User: How does this antibody Fv sit on its target, a ComEA family DNA-binding protein from Moraxellaceae?

Target: MPAQAQVCTPTLTPEQAFLAVTNLTGTNGGSTKSSANDLANLPKVININTASEAELTQLDGIGAKKAQQIILYRQMIAPFATADDLANVKGIGKATVDKNRHRITTQ

Starting design: VH: QVQLVQSGAEVKKPGASVKVSCKGSGYSFILNSIHWVRQAPGQRLEWIGEIDSFDRETKYNQKFKGRVTLTVDISASTAYMELSSLRSEDTAVYYCARDEPRKHGIGGIWGQGTLVTVSS VL: DVVMTQSPLSLPVTPGEPASISCRSSQSLLYSDGDTYLNWYLQKPGQSPQLLIYGVSDRASGVPDRFSGSGSGTDFTLKISRVEAEDVGVYYCMQSSFTPTTFGQGTKVEIK

This is the structural model for those sequences.
Amino acid sequence: MPAQAQVCTPTLTPEQAFLAVTNLTGTNGGSTKSSANDLANLPKVININTASEAELTQLDGIGAKKAQQIILYRQMIAPFATADDLANVKGIGKATVDKNRHRITTQ
Amino acid sequence: QVQLVQSGAEVKKPGASVKVSCKGSGYSFILNSIHWVRQAPGQRLEWIGEIDSFDRETKYNQKFKGRVTLTVDISASTAYMELSSLRSEDTAVYYCARDEPRKHGIGGIWGQGTLVTVSS
Amino acid sequence: DVVMTQSPLSLPVTPGEPASISCRSSQSLLYSDGDTYLNWYLQKPGQSPQLLIYGVSDRASGVPDRFSGSGSGTDFTLKISRVEAEDVGVYYCMQSSFTPTTFGQGTKVEIK
């Protein structure tokens, strides 16, 4: 969907405004702490094409700035075709991709 | 094509300031940092600093800190380097270069260079 | 600051001969992320530097395979298997594992 649903924020750059309009925070859907707590401790696979900033920061070596740059890249350039394409983002090297490969998906 | 185009040569007196521009085209300027590097006649390349176009975070070579200011204008896709309190040893060709994450820092995209001559 | 020392500083060659340029750093360039941020550039007369090799051994796009890089830690080498006339210029190694980014003195390759 185009990012025409504007949020009124007086100081954003065009890129930040685009990111703010198109960026969805991850939602846990009101999860409960039922008897599935052991299943909730399983490693979480993160879809780098749809994950929120908060979800992306769960990756090793990925802080808020790198997460925002991941989101900007996938929105302005192209969705990531492979985990290796993360290395196109400043501050993410091959070693960082390799560290996280087991918990990344593009689908 | 991806390119960086710099402003023209400058002649300055000691004590003055100079501001060199570097306009990027053919890529999304906000996604890549810009480095500044100079080369005095017959000398090695010398790194001045880097500015991150995304958040304007700067890193400076301490040799120049206090005299150099790096800025960007995202809407104009242009980076600027301002060097103040010029001395004769600041005579050099000044380059901008694009950071390329996969190229481990300064990549293959450089401006054409700007000669700054400081003479009395 | 990490000091980069190149050898030789001047390298006259005959076309068709191999050439080898050494670059030594004052401390290991192995970065905490497991990568080594060592690049090689060629500056032809009157031109901006052009990237040849990045990350010790990876050739930049369009760079002929007669150029190769190797090394680790503090010792790095650029090799040209068969020098051509277009290869003249000054070769620089550069490290960006540590701030500030630093360059070697340059090695001037010229036809003798």
């Amino acid at each position: 969907m185009p990012a025409q649903a504007q949020v009124c924020t007086p100081t954003l750059t065009p890129e930040q405004a685009f990111l703010a309009v198109t960026n969805l925070t991850g939602t846990n859907g009101g999860s409960t702490k039922s008897s599935a707590n052991d299943l909730a401790n399983l490693p979480k696979v993160i879809n780098i094409n749809t994950a929120s900033e908060a979800e992306l920061t769960q990756l090793d070596g990925i802080g808020a700035k790198k997460a925002q740059q991941i989101i900007l890249y996938r929105q302005m350039i192209a969705p990531f075709a492979t985990a290796d394409d993360l290395a196109n983002v400043k501050g993410i090297g091959k070693a960082t991709v390799d560290k996280n490969r087991h918990r990344i998906t593009t689908q | 094509q991806v390119q960086l185009v710099q402003s023209g040569a400058e002649v300055k007196k000691p004590g003055a300031s100079v501001k060199v521009s570097c306009k990027g085209s053919g890529y999304s300027f906000i996604l890549n940092s810009i480095h500044w590097v100079r080369q005095a006649p017959g000398q090695r390349l010398e790194w001045i600093g880097e500015i991150d176009s995304f958040d304007r975070e700067t890193k400076y070579n301490q040799k120049f800190k206090g005299r150099v200011t790096l800025t960007v204008d995202i809407s104009a896709s242009t980076a600027y380097m301002e060097l103040s309190s010029l001395r004769s040893e600041d005579t050099a060709v000044y380059y901008c270069a694009r950071d390329e994450p996969r190229k481990h820092g300064i990549g293959g995209i450089w401006g054409q260079g700007t000669l700054v001559t400081v003479s009395s | 600051d990490v000091v980069m020392t190149q050898s030789p500083l001047s390298l006259p060659v005959t076309p068709g001969e191999p050439a080898s340029i050494s670059c030594r750093s004052s401390q290991s360039l192995l970065y905490s992320d497991g990568d080594t941020y060592l690049n090689w550039y060629l500056q032809k007369p009157g031109q901006s530097p052009q990237l040849l090799i990045y990350g010790v051994s990876d050739r930049a796009s369009g760079v002929p395979d007669r150029f190769s890089g190797s090394g680790s830690g503090t010792d790095f080498t650029l090799k040209i298997s068969r020098v051509e006339a277009e290869d003249v210029g000054v070769y620089y190694c550069m490290q960006s594992s540590f701030t500030p980014t630093t360059f070697g003195q340059g090695t001037k390759v010229e036809i003798k």

Advisor: Its placement is too uncertain to assign contacts. Every structure and outcome here is a prediction, with no measurements behind it. Numbering runs sequentially along each chain.

User: Sort heavy I30F into one of three bins: stronger binder, weaker binder, or no change.

Advisor: Weaker binder, by prediction, so the start stays. This CDR-H1 side chain becomes larger and aromatic, but neither design docks reliably enough to explain the result.

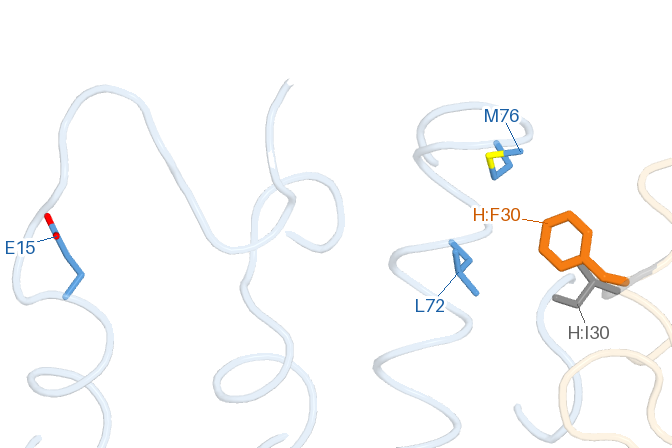
Heavy I30F, with the old side chain gray, the new one orange, and target E15, L72 and M76 blue. Dashes in these pictures mark polar contacts in a single prediction; the text goes by what most predictions agree on, which may be fewer bonds.

User: Is binding diminished in the heavy D55S/light D33G variant?

Advisor: Yes, predicted binding is diminished, and neither substitution is kept. CDR-H2 and CDR-L1 each lose a negative charge, but the pose remains unresolved and neither can be singled out.

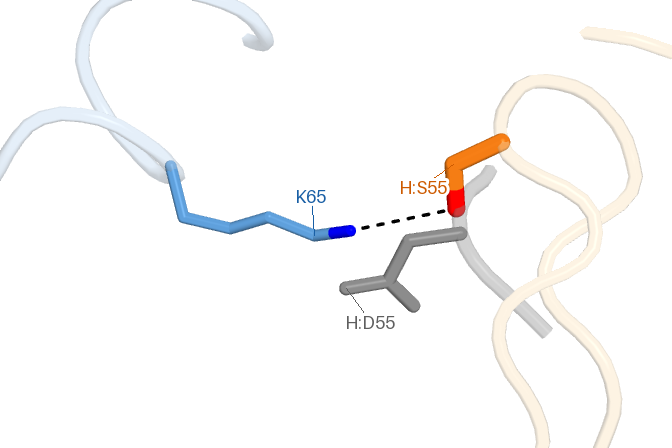
Heavy D55S with target K65.

User: Any binding benefit from heavy S28V?

Advisor: Yes, a large predicted benefit, making this the best design so far. The Fv now has a defined pose, with heavy V28 in CDR-H1 resting against target M76 and I77. Valine's methyl groups probably suit this hydrophobic stretch of helix better than serine's hydroxyl.

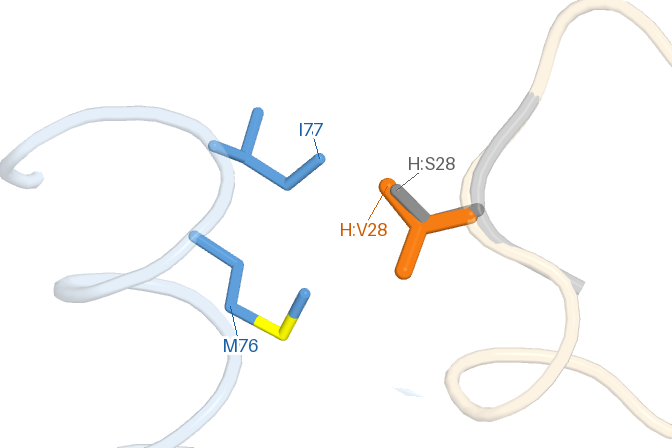
Heavy S28V with target M76 and I77.

User: Quick sanity check on heavy V28T: gain, loss, or wash?

Advisor: A predicted loss, so valine stays. Threonine keeps the contact with target M76 but loses I77, while light D58 gains a salt bridge to target K94. The two side chains are similar in shape, which suggests that polarity is the problem.

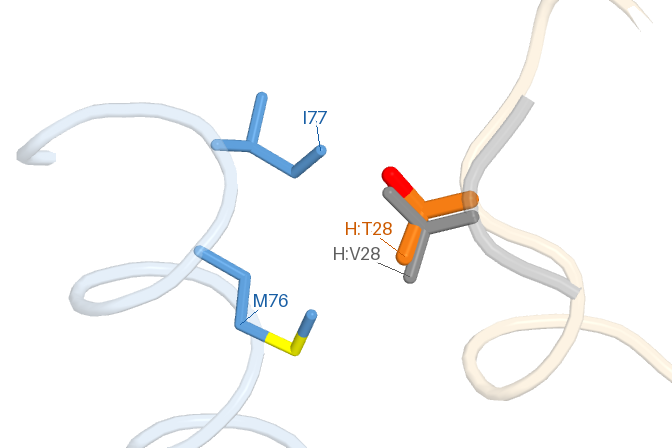
Heavy V28T with target M76 and I77.

User: Which bin for heavy E57W/light D35V: stronger, weaker, or unchanged?

Advisor: Much weaker, as modelled, and both are dropped. Heavy E57 formed a salt bridge with target K65, while light D35 hydrogen-bonded to the backbone of target K94 and A95 and lay against A95. Neither hydrophobic replacement holds a contact, and the pose shifts. Losing either carboxylate could be responsible.

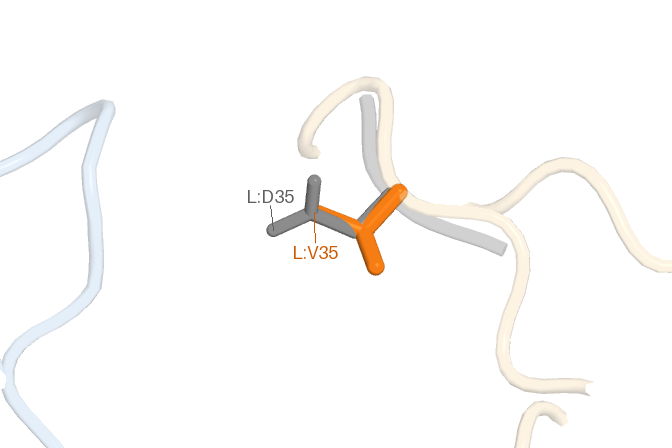
Light D35V, with the old binder laid onto the new pose and no target residue near enough to draw.

User: Does light D33E diminish binding?

Advisor: No, predicted binding is about the same, and aspartate stays. Its backbone hydrogen-bonded to target K99, whereas glutamate only grazes target A95. The pose moves, loosening light D35 but adding a salt bridge from heavy D99 to target K90 and contact between heavy F54 and target F18. These changes may cancel.

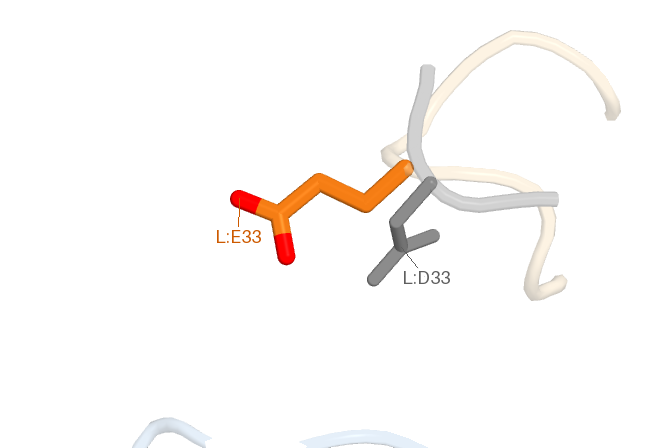
Light D33E, with the old binder overlaid on the new pose and no target residue in drawing range.

User: Any benefit from heavy L31W?

Advisor: None. It's a severe predicted liability, so leucine stays. Heavy L31 nestles against target L72, Y73 and I77, but with tryptophan the Fv has no reliable placement. The indole is probably too bulky for this hydrophobic site.

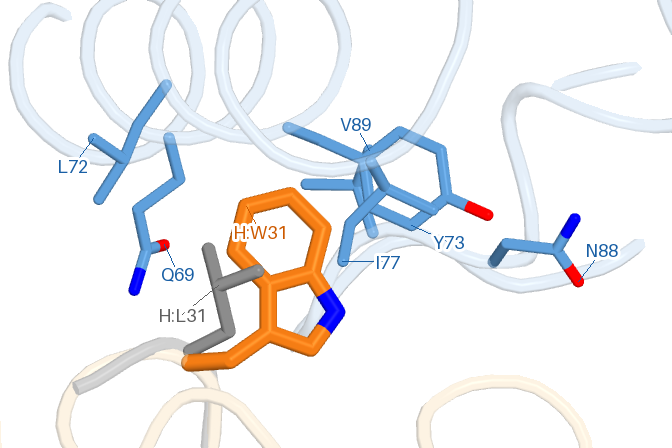
Heavy L31W, laid onto the earlier design's pose, with target Q69, L72, Y73, I77, N88 and V89.

User: Quick check on heavy R102G: gain, loss, or wash?

Advisor: A predicted gain, and it joins heavy S28V in the best design so far. This CDR-H3 arginine leaned on target A87 and N88. With glycine the pose shifts, and the loop makes backbone-to-backbone hydrogen bonds with target N88 and G91. Having no side chain likely lets the main chains meet. Salt bridges also rearrange: target K90 trades heavy E50 for heavy D99, and light D58 pairs with target K94.

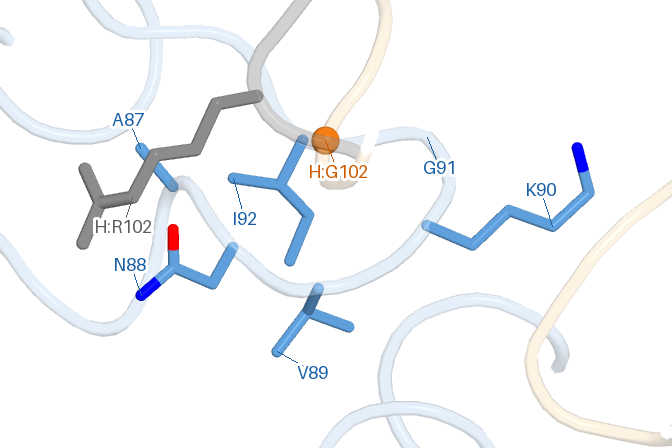
Heavy R102G, with the old binder laid onto the new pose, beside target A87 through I92.

User: Sort heavy G102F: stronger, weaker, or no change.

Advisor: Weaker, by prediction, so glycine stays. Phenylalanine lies against target A87 and bonds to its backbone, giving up the bonds to target N88 and G91. New contacts elsewhere, with target P14, F18 and K90, apparently don't compensate.

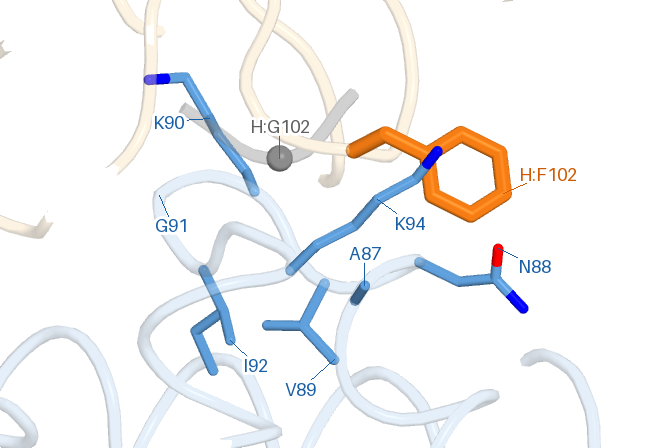
Heavy G102F with target A87 through I92 and K94.

User: Is binding diminished by heavy D55S alone?

Advisor: Yes, diminished in the prediction, so aspartate stays. Its salt bridge to target K65 disappears, serine finds no lasting partner, and heavy D52 and F54 also let go of that lysine. The charge seems to help hold CDR-H2 around it.

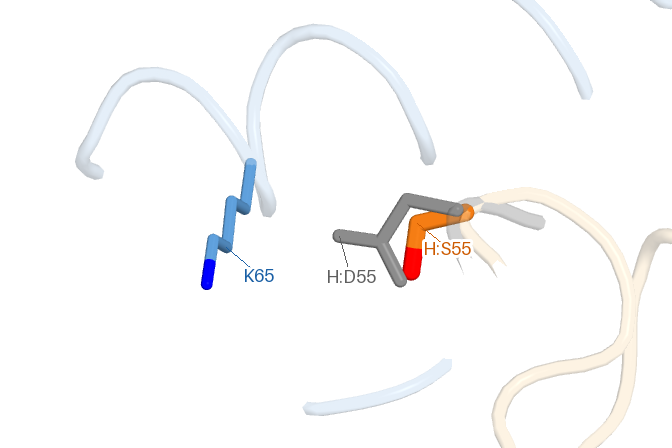
Heavy D55S with target K65.

User: Any binding benefit from heavy N32Y/G102R?

Advisor: None. The pair is a predicted liability and is dropped. Heavy position 32 stays peripheral, brushing target Y73 instead of K90. Arginine hydrogen-bonds to target D84, A87 and N88 and forms a salt bridge with target D85, but glycine's two backbone bonds go, as does the bridge from light D58 to target K94. A well-connected side chain need not improve the whole interface.

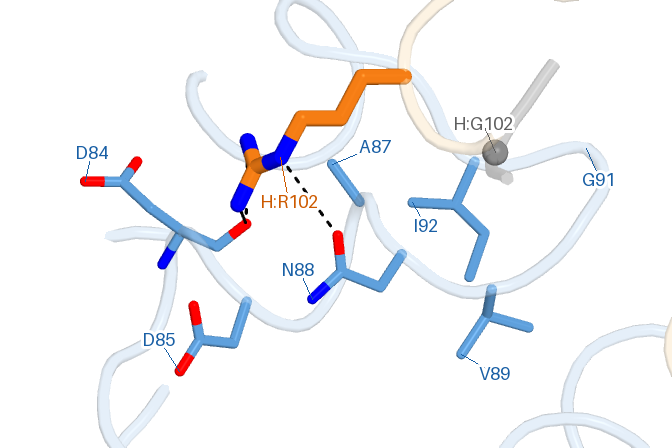
Heavy G102R with target residues including D84, D85, A87, N88 and G91.

User: And heavy N32Y/R56S: gain, loss, or wash?

Advisor: A computed gain, and both enter the best design so far. The contacts don't clearly explain it: heavy position 32 only skims target K90 before and after, and heavy position 56 has no consistent partner either way. Nearby, heavy D52 gains a salt bridge to target K90 while heavy S33 loses its hydrogen bond there. Neither substitution can take sole credit.

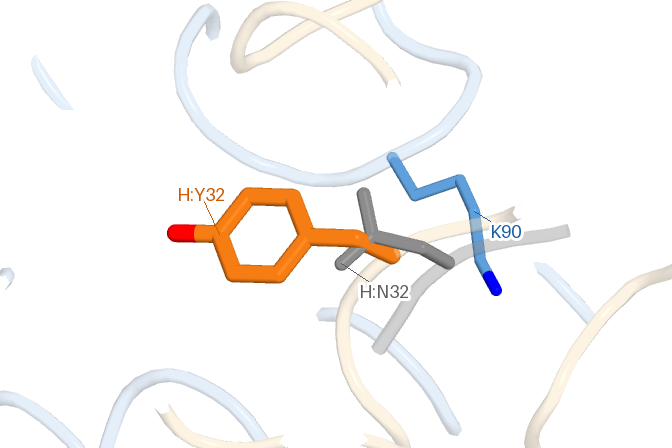
Heavy N32Y with target K90.

User: Where does heavy Y27L/F54Y fall: stronger, weaker, or unchanged?

Advisor: Weaker, as modelled, so neither is kept. Heavy position 27 has no stable target contact in either form. Heavy Y54 keeps phenylalanine's contact with target L72 and adds packing and a hydrogen bond to target Q68, so the contacts leave the decline unexplained.

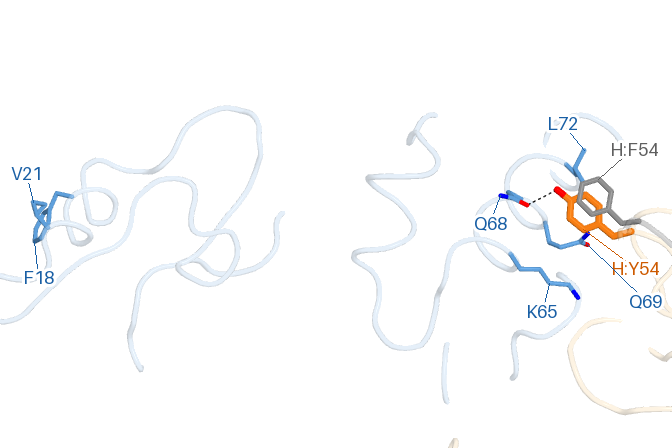
Heavy F54Y with target F18, V21, K65, Q68, Q69 and L72.

User: Is binding diminished in the light D35K variant?

Advisor: Yes, predicted binding falls sharply, and aspartate stays. It sat against target K94 and A95 and hydrogen-bonded to their backbone, whereas lysine hardly reaches K94. The pose shifts and heavy G102 loses its backbone bonds. A carboxylate likely suits the exposed NH groups at the start of this target helix, and lysine's side chain cannot accept their hydrogen bonds.

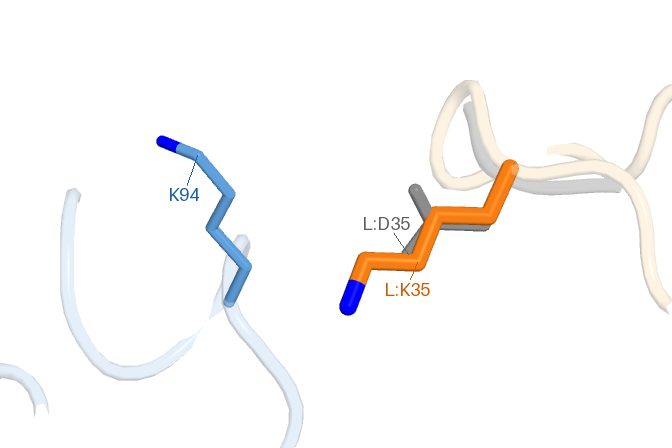
Light D35K, with the old binder laid onto the new pose, beside target K94.

User: Any benefit from heavy D99F/light D35Y?

Advisor: None. It's a large predicted liability, and both are dropped. Heavy position 99 loses a glancing contact with target K90. Light Y35 touches target K94 but lacks aspartate's bonds to the backbone, and the Fv shifts, again breaking the heavy G102 bonds. This fits a need for light D35, though heavy D99F may contribute.

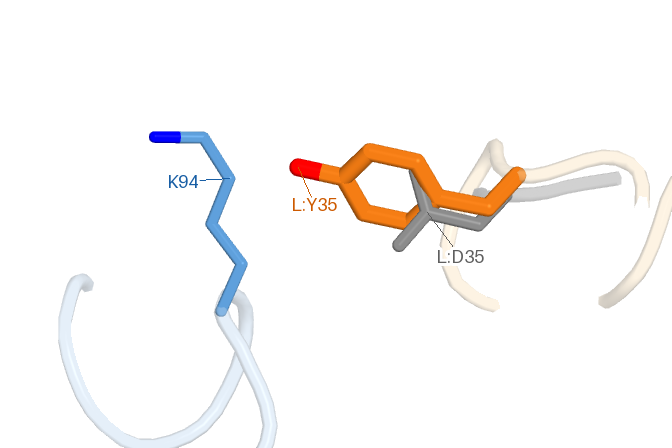
Light D35Y, with the old binder overlaid on the new pose, beside target K94.

User: Sanity check on heavy K103R: gain, loss, or wash?

Advisor: A predicted wash, so lysine stays. Both long, positive side chains rest on target G91, which appears to accommodate either.

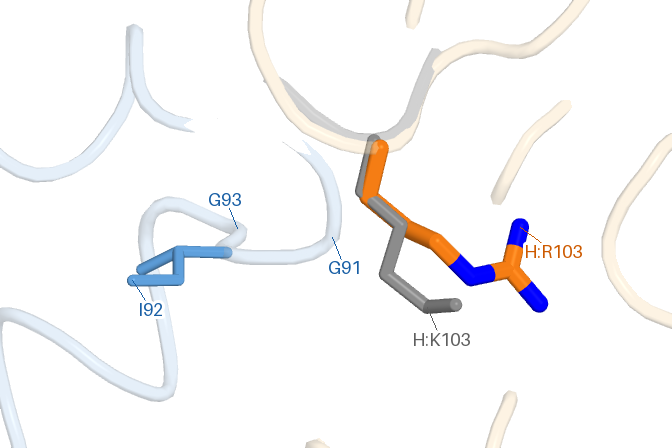
Heavy K103R with target G91, I92 and G93.

User: Sort heavy G102E: stronger binder, weaker binder, or no change.

Advisor: A far weaker binder, by prediction, so glycine stays. As with phenylalanine, backbone bonding moves from target N88 and G91 to A87. Heavy K103 also leaves target G91, and light D58 loses target K94. Beyond its bulk, glutamate may be repelled by target D84 and D85.

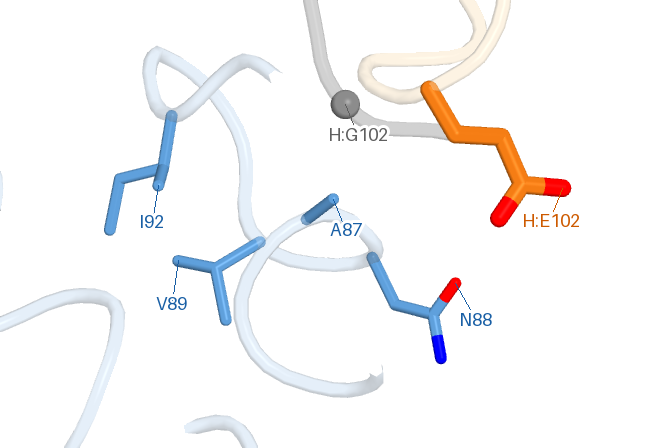
Heavy G102E with target A87, N88, V89 and I92.

User: Does heavy I30V/light D58F diminish binding?

Advisor: No, expected binding is about the same, and the pair isn't carried forward. Heavy position 30 trades target L72 for M76 and adds a backbone hydrogen bond to target K90. Light F58 lies against target K94 in place of the salt bridge. Both changes may be tolerated, or they may offset each other.

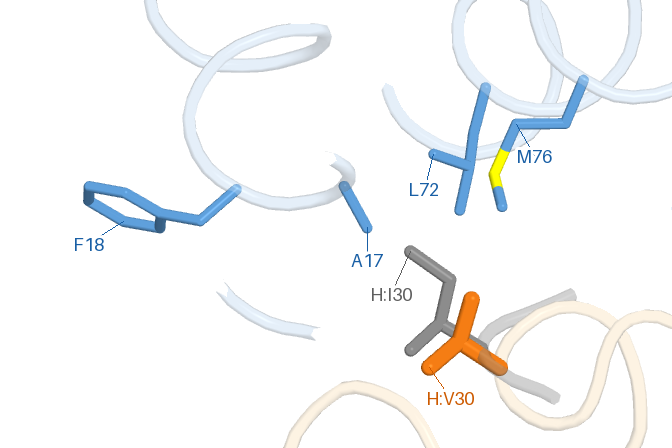
Heavy I30V with target A17, F18, L72 and M76.

User: Which design is best overall?

Advisor: Heavy S28V/N32Y/R56S/R102G, with the light chain unchanged. It has a confidently modelled interface and is predicted to bind far better than the start.

Final design: VH: QVQLVQSGAEVKKPGASVKVSCKGSGYVFILYSIHWVRQAPGQRLEWIGEIDSFDSETKYNQKFKGRVTLTVDISASTAYMELSSLRSEDTAVYYCARDEPGKHGIGGIWGQGTLVTVSS VL: DVVMTQSPLSLPVTPGEPASISCRSSQSLLYSDGDTYLNWYLQKPGQSPQLLIYGVSDRASGVPDRFSGSGSGTDFTLKISRVEAEDVGVYYCMQSSFTPTTFGQGTKVEIK

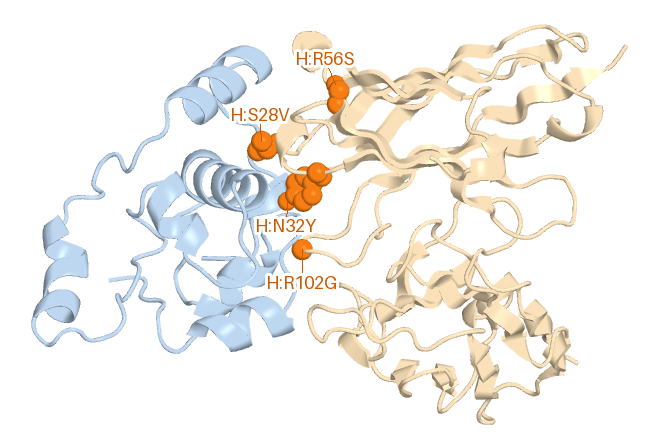
The final complex, with the target pale blue, the binder pale orange, and side chains that differ from the start as orange spheres.

User: What does this target want from a binder?

Advisor: The predictions favor modest aliphatic side chains in CDR-H1, especially heavy V28 and L31, against target L72, Y73, M76 and I77, with heavy I30 and F54 also covering L72. They favor an acidic cluster, heavy D52, D55 and E57, around target K65. They also favor hydrogen bonds to the target's backbone, from glycine at heavy 102 to target N88 and G91 and from aspartate at light 35 to target K94 and A95.

There seems to be some latitude at heavy 103 and light 33, and possibly at heavy 30 and light 58. The predictions argue against a hydroxyl at heavy 28, a bulky ring at heavy 31, adding a side chain at heavy 102, and removing the carboxylate at heavy 55 or light 35.